Mutating a minibinder against a bacterial CULT domain protein

The target is a CULT domain-containing protein from a Gammaproteobacteria bacterium.

Target sequence: MADVLDKTTRETLDPKLKDLIEPSDRPRKGYLYCATCEHVIGHVADRIEVMGAHEHAMTNPYGVTHRFACYAEAPGVDVHGGPNAADTWFPGFSWRLAYCEGCGRHMGWVFERATDSFCGLIVSQIRTE

The site runs from a helical stretch carrying L17, L20 and I21, through a loop with R28 and K29, to strands and loops bearing Y31, Y33, V40 and H43. The binder has 75 residues and three helices.

Starting binder: NRPPTALEVAFLKHNIARGIQRLAKRRKRLEPGSPESEEALALQELFERAGELFASGQITDDEAFAAHDKLAAQI

Co-folded model of the target and the binder:
């Protein structure tokens, strides 16, 4: 399984590419994992600012405050149900609850409008190691 | 340390494509031929080449992760 690369192909690689493929002491940097089941949720490269901040602390109608970070996407979550405009924290966006694809834990929300979307991932539900 | 999971490997393909897309978008906003545009193009080409080697099975999963980690740090 590990010996797919032939000798000729490796010897003709661009020197910069040869340097890039050398194994790292700290592999898989920037990945986001579900804190409960370790399912891969996303990557820090997708983190974005929404309304001037990467992270927000917002309180829902039940009085629960969530601290979450915004991402352009989070491929490891599933959404359920249709979009809901009620009580949105981000004017113009509807929202859907987002759950871990691996274990079903509530991970945050997908916020949508006609032209774009983004995901809020609850910071305490994400492990970055 | 640990080997990557199959899900991490599948997600890596997505991340390489995202790196290419981000660099292409950056280049559209840069002056053609500028040092910044040439640097972004060179980086995009490395992303593309790493992705090709990974997709064709010519480098190991660990090698592909290492390449992506280093390239993403340069974005």
């Amino acid at each position: 399984m590990a010996d797919v690369l032939d000798k000729t192909t490796r010897e003709t690689l661009d020197p910069k590419l040869k340097d890039l493929i050398e194994p790292s002491d700290r592999p898989r940097k920037g990945y986001l994992y579900c804190a409960t089941c370790e399912h891969v949720i996303g990557h820090v490269a997708d983190r974005i600012e929404v309304m001037g901040a990467h992270e927000h602390a917002m309180t829902n109608p039940y009085g629960v405050t969530h601290r979450f970070a915004c991402y352009a996407e989070a491929p490891g979550v599933d959404v359920h149900g249709g979009p809901n405009a009620a009580d949105t924290w981000f004017p113009g966006f509807s929202w859907r609850l987002a759950y871990c694809e691996g274990c079903g834990r509530h991970m945050g929300w997908v916020f949508e409008r006609a032209t774009d979307s983004f995901c809020g991932l609850i910071v305490s539900q994400i492990r970055t190691e | 340390n640990r080997p990557p999971t199959a899900l991490e490997v599948a997600f890596l393909k997505h991340n390489i494509a995202r790196g290419i897309q981000r660099l292409a978008k950056r280049r559209k906003r840069l002056e053609p031929g500028s040092p910044e545009s040439e640097e972004a193009l060179a980086l995009q080409e490395l992303f593309e080449r790493a992705g090709e080697l990974f997709a064709s099975g010519q480098i190991t999963d660990d090698e592909a992760f290492a390449a992506h980690d280093k390239l993403a740090a340069q974005i």

All structures and outcomes here are computed, and none has been measured in an experiment. Mutations are always in the binder, and each design is made from and compared with the best so far, called the working design.

The first design is F65I, and predicted binding deteriorates sharply. In helix 3, the binder's F65 rests against target R28 and Y31, whereas isoleucine yields no reliable model of the complex. A flat ring may suit these neighbors better than a short, branched side chain.

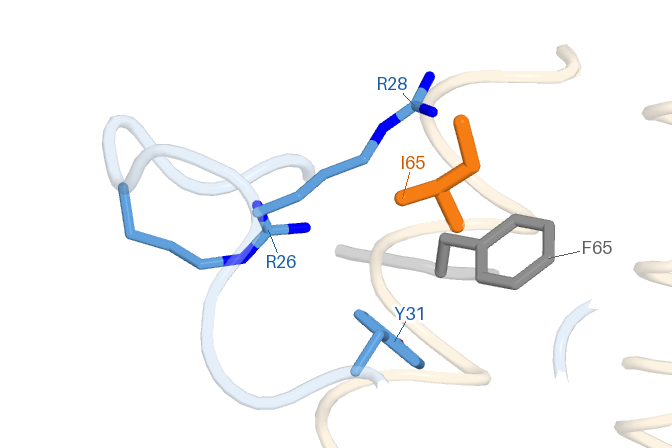
F65I beside target R26, R28 and Y31, with the old side chain gray, the new one orange and target residues blue. Here and below, any dashes link polar atoms that lie close in one sampled model; the text counts only contacts that most of the models share.

Next comes L7H, which is predicted to enhance binding. In helix 1, leucine lies against target H39 and V40. Histidine gives up V40 but hydrogen-bonds to H39, which may explain the gain, although binder R2 also picks up a salt bridge to target E129. This becomes the working design.

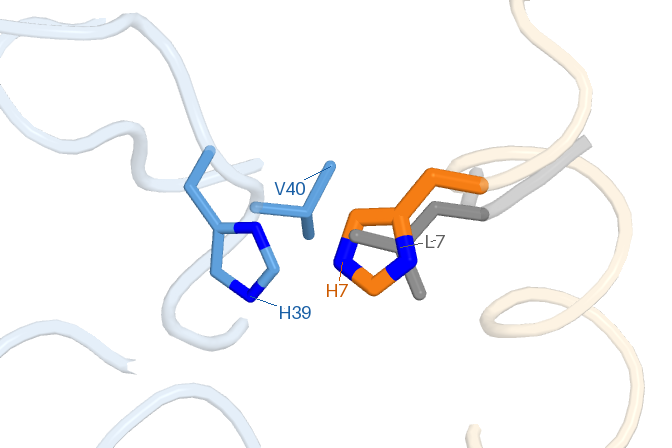
L7H with target H39 and V40.

With F65L, modelled binding gets much worse. The ring's packing on target R28 and Y31 again gives way to an uncertain pose. Leucine is hydrophobic too, so greasiness alone seems insufficient here.

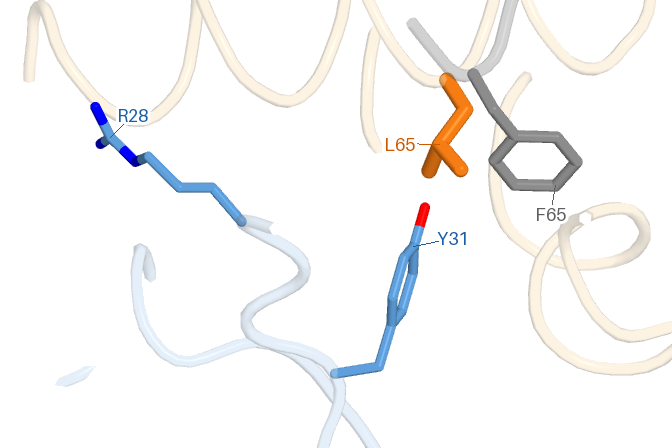
F65L with target R28 and Y31.

Carrying P4A+H7L+F11I, the binder is predicted to bind more strongly than the working design. Position 4, in the opening loop, only grazes target R28 before and after. The restored L7 trades the hydrogen bond to target H39 for packing on V40 and P75. In helix 1, I11 keeps phenylalanine's contacts with target G42 and P75 and exchanges V40 and I41 for Y31 and H43. The smaller side chain may let the helix settle differently, but no single mutation can take the credit. All three are carried forward.

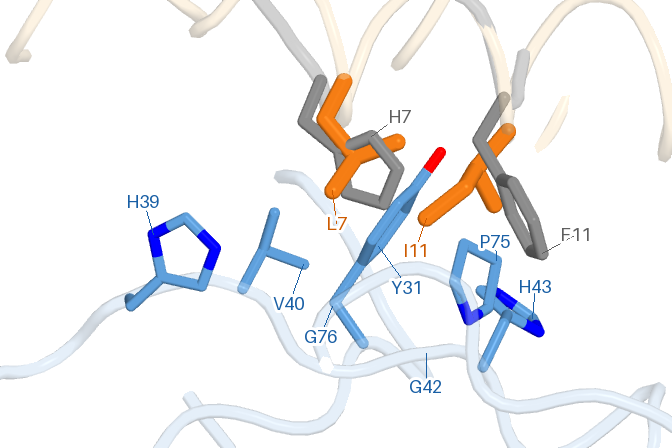
F11I and H7L with target Y31, H39, V40, G42, H43 and P75, the old binder laid onto the new pose.

R2K leaves the binder about as sticky as before in the prediction. Both residues make a backbone hydrogen bond to target R28. Lysine loses arginine's hydrogen bond to target Y33, but sheds the close like-charge approach to R28 and forms a salt bridge with E38. These changes may cancel, and R2 stays.

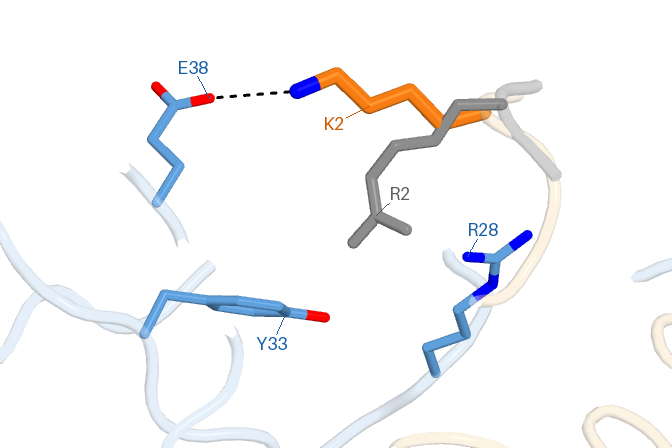
R2K with target R28, Y33 and E38.

For A50I, computed binding improves. Alanine in helix 2 scarcely reaches target L17, while isoleucine packs against it. The larger side chain probably fills spare room beside this hydrophobic residue, and it joins the working design.

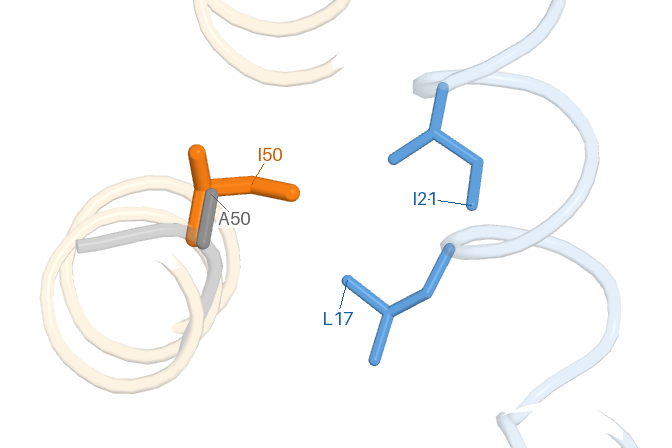
A50I with target L17 and I21.

The prediction for E8Q is reduced binding. In helix 1, E8 forms a salt bridge with target R28, hydrogen-bonds to Y33 and, through the backbone, to Y31, and packs on Y31 and V40. Glutamine keeps these partners, but the salt bridge becomes a neutral hydrogen bond. With the shape nearly unchanged, the missing charge is the likely cost.

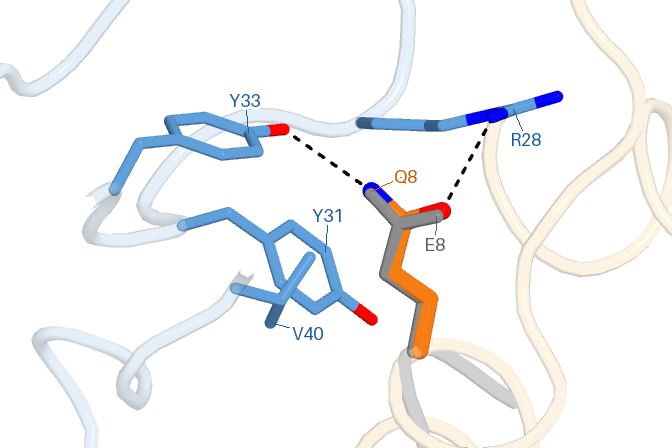
E8Q with target R28, Y31, Y33 and V40.

When it comes to L7F, predicted binding gets far worse. Leucine sits on target V40 and P75, whereas phenylalanine contacts H39 and V40. Farther along, binder R18 loses its hold on target A45. The bulky ring may displace helix 1, something the smaller histidine ring perhaps avoided.

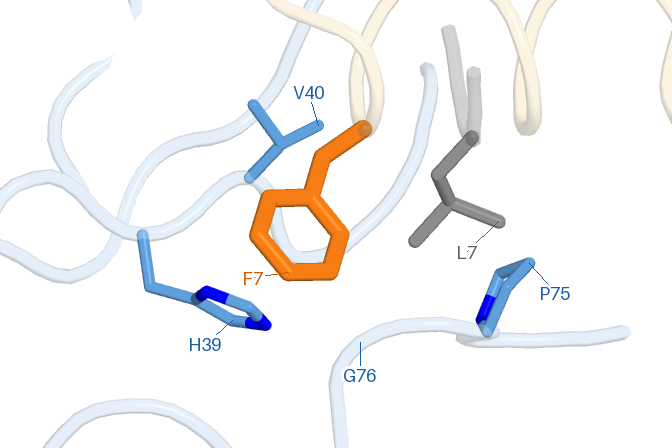
L7F with target H39, V40, P75 and G76.

Carrying F65Y, the binder is expected to be much weaker. Tyrosine still packs on target R28 and Y31, though binder L12 loses a backbone hydrogen bond to Y31. The contacts hardly explain so large a drop. The added hydroxyl may fit poorly, and an aromatic ring alone is evidently not enough.

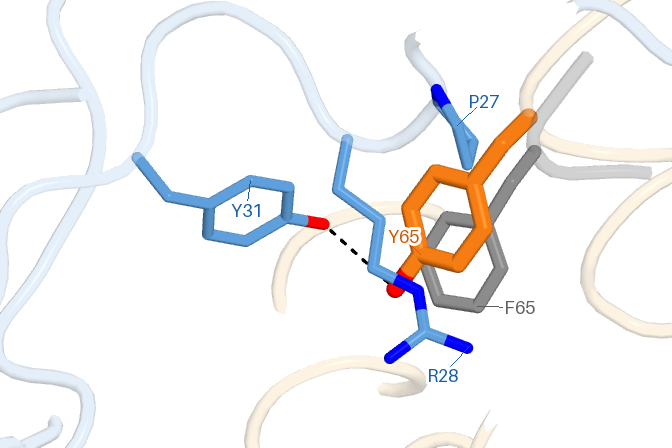
F65Y with target P27, R28 and Y31.

P3A+L7M+R49T makes the binder less sticky in the model. Each new residue keeps its predecessor's partners: A3 skims target R28, M7 lies on V40 and P75, and T49 in helix 2 meets L17. Elsewhere, binder L53 leaves target L13 and binder A67 leaves target I21. Packing along the helical stretch may loosen, but the responsible mutation cannot be identified.

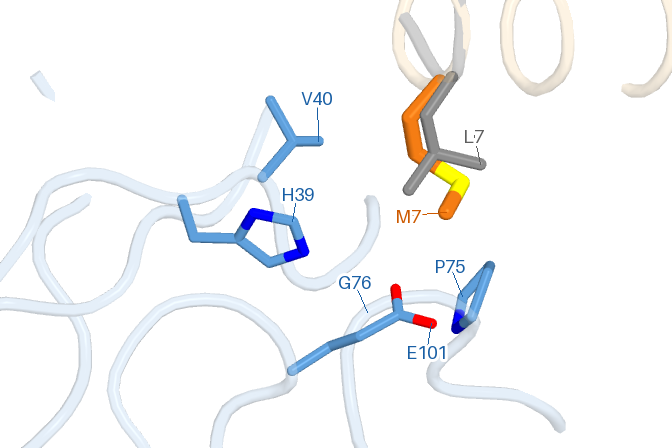
L7M with target H39, V40, P75, G76 and E101.

For P3V, predicted binding is essentially unchanged. Proline and valine both just brush target R28, so this loop position seems to contribute little. Binder A67 again loses contact with target I21, suggesting that this loss alone is tolerable. P3 is retained.

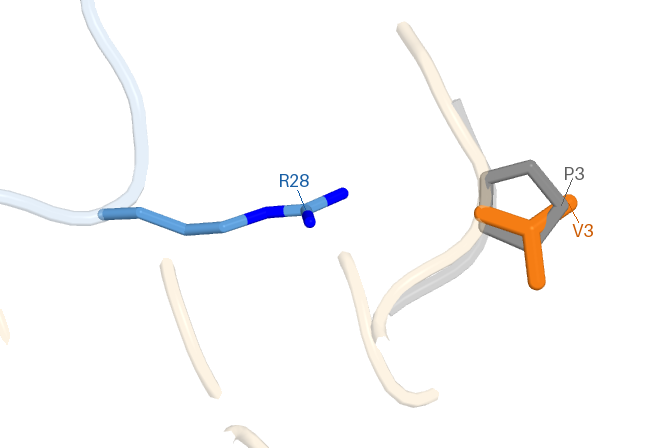
P3V with target R28.

Q58R is predicted to do little to binding. In the loop between helices 2 and 3, glutamine lightly touches target T9 and R10. Arginine packs on T9, while binder A67 slips off target I21. The extra contact brings no net benefit, and Q58 stays.

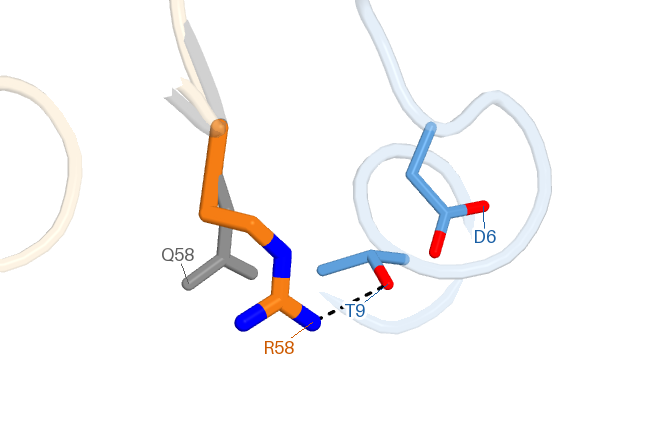
Q58R with target D6 and T9.

With N15D, modelled binding gets much worse. Asparagine in helix 1 hydrogen-bonds to target H43. Aspartate loses that bond and puts a negative charge near target D46. Binder I11 also leaves target G42 and H43, and binder L7 leaves target P75. Repulsion plausibly shifts the helix, and a new salt bridge from binder R18 to target E73 does not compensate.

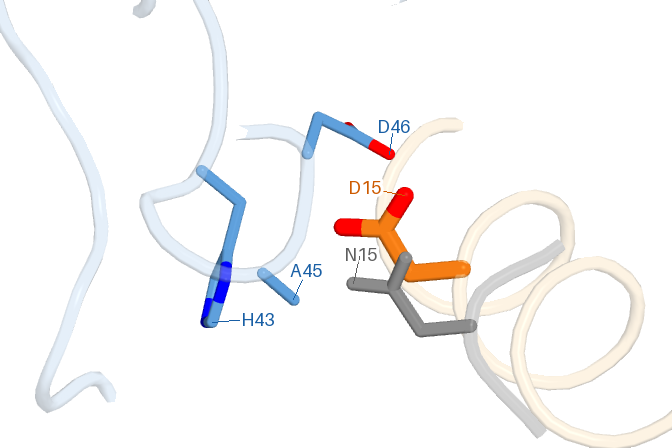
N15D with target H43, A45 and D46.

Carrying E8L+F65W+A66L, the binder is predicted to be far weaker. No dependable pose emerges, so the new contacts are unknown. The mutations remove the charge that pairs with target R28, enlarge the ring beside Y31, and add bulk where A66 in helix 3 grazes target L20, I21, E22 and S24. Any of these could contribute.

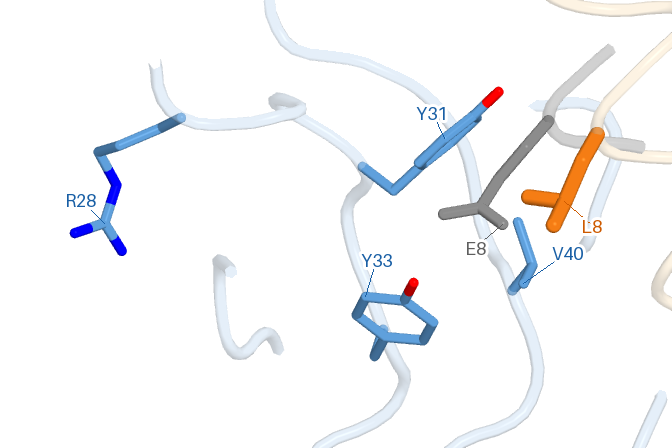
E8L with target R28, Y31, Y33 and V40.

E63L renders the binder much less sticky, according to the model. Glutamate in helix 3 forms a salt bridge with target R10 and packs on I21. Leucine packs on target I21, E22 and P23 but cannot pair with arginine, and binder A67 loses its backbone hydrogen bond to target L20. The added packing seems a poor substitute for these polar links.

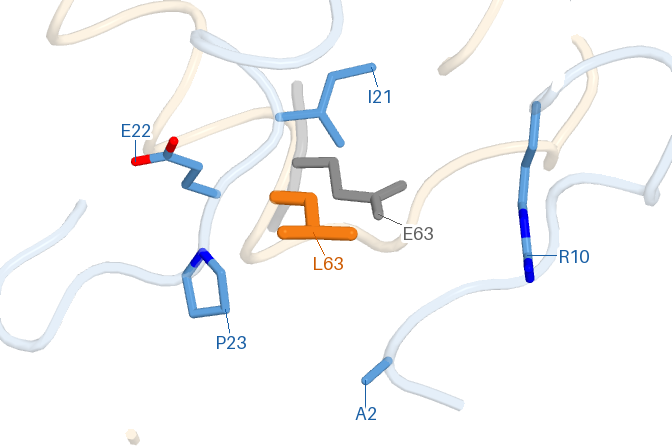
E63L with target A2, R10, I21, E22 and P23.

For E8V, predicted binding deteriorates steeply. Valine preserves the packing on target Y31 and V40 and the backbone bond to Y31, but loses both the R28 salt bridge and the Y33 hydrogen bond. Together with the milder loss for glutamine, this suggests that charge and hydrogen bonding both matter.

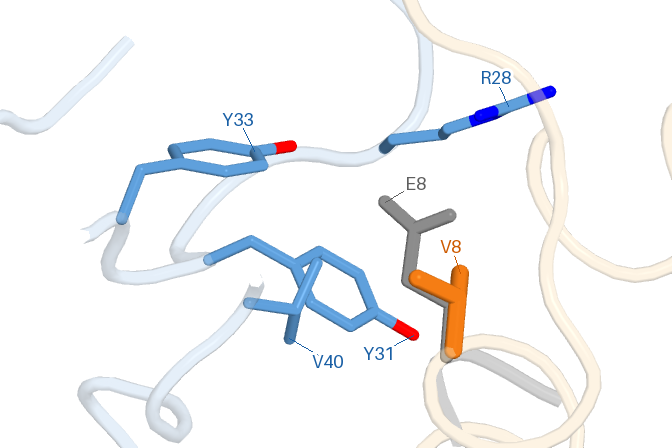
E8V with target R28, Y31, Y33 and V40.

L71F is predicted to reduce binding. Leucine in helix 3 packs on target L20, which phenylalanine hardly touches despite its size. Hydrogen bonds from binder L12 to target Y31 and from binder R18 to target A45 also disappear. The rigid ring probably fits this spot less well.

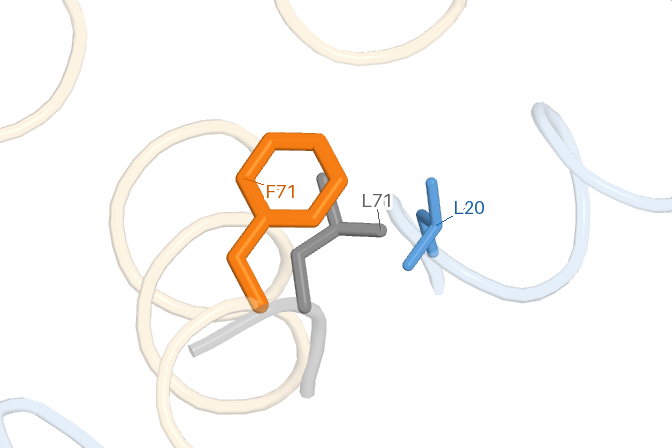
L71F with target L20.

The best design overall is the one reached at A50I. It differs from the start by P4A+F11I+A50I, with position 7 back at leucine, and is predicted to bind far better, with a confidently modelled interface.

Final binder: NRPATALEVAILKHNIARGIQRLAKRRKRLEPGSPESEEALALQELFERIGELFASGQITDDEAFAAHDKLAAQI

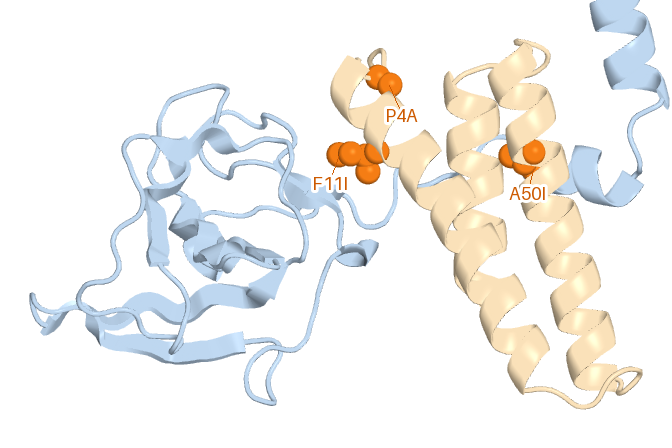
The final complex, with the target pale blue, the binder pale orange and the side chains that differ from the start as orange spheres.

The predictions favor a binder that covers two hydrophobic patches on this target. Against target L17 and L20, they prefer isoleucine to alanine at binder position 50, and leucine to phenylalanine at 71. Around target Y31, V40 and P75, the best design uses L7 and I11, although I11 was never tested alone. Histidine at 7 helps in the starting background, while phenylalanine there is costly in the later one. Against target R28 and Y31, binder position 65 favors phenylalanine over every substitute tried.

Around that packing, the predictions favor matched polar groups: binder E8 for target R28 and Y33, binder E63 for target R10, and neutral binder N15 for target H43. They argue against making either glutamate hydrophobic, placing a negative charge at 15 near target D46, or adding bulk where leucine already fits. The single mutations at binder loop positions 2, 3 and 58 make little predicted difference.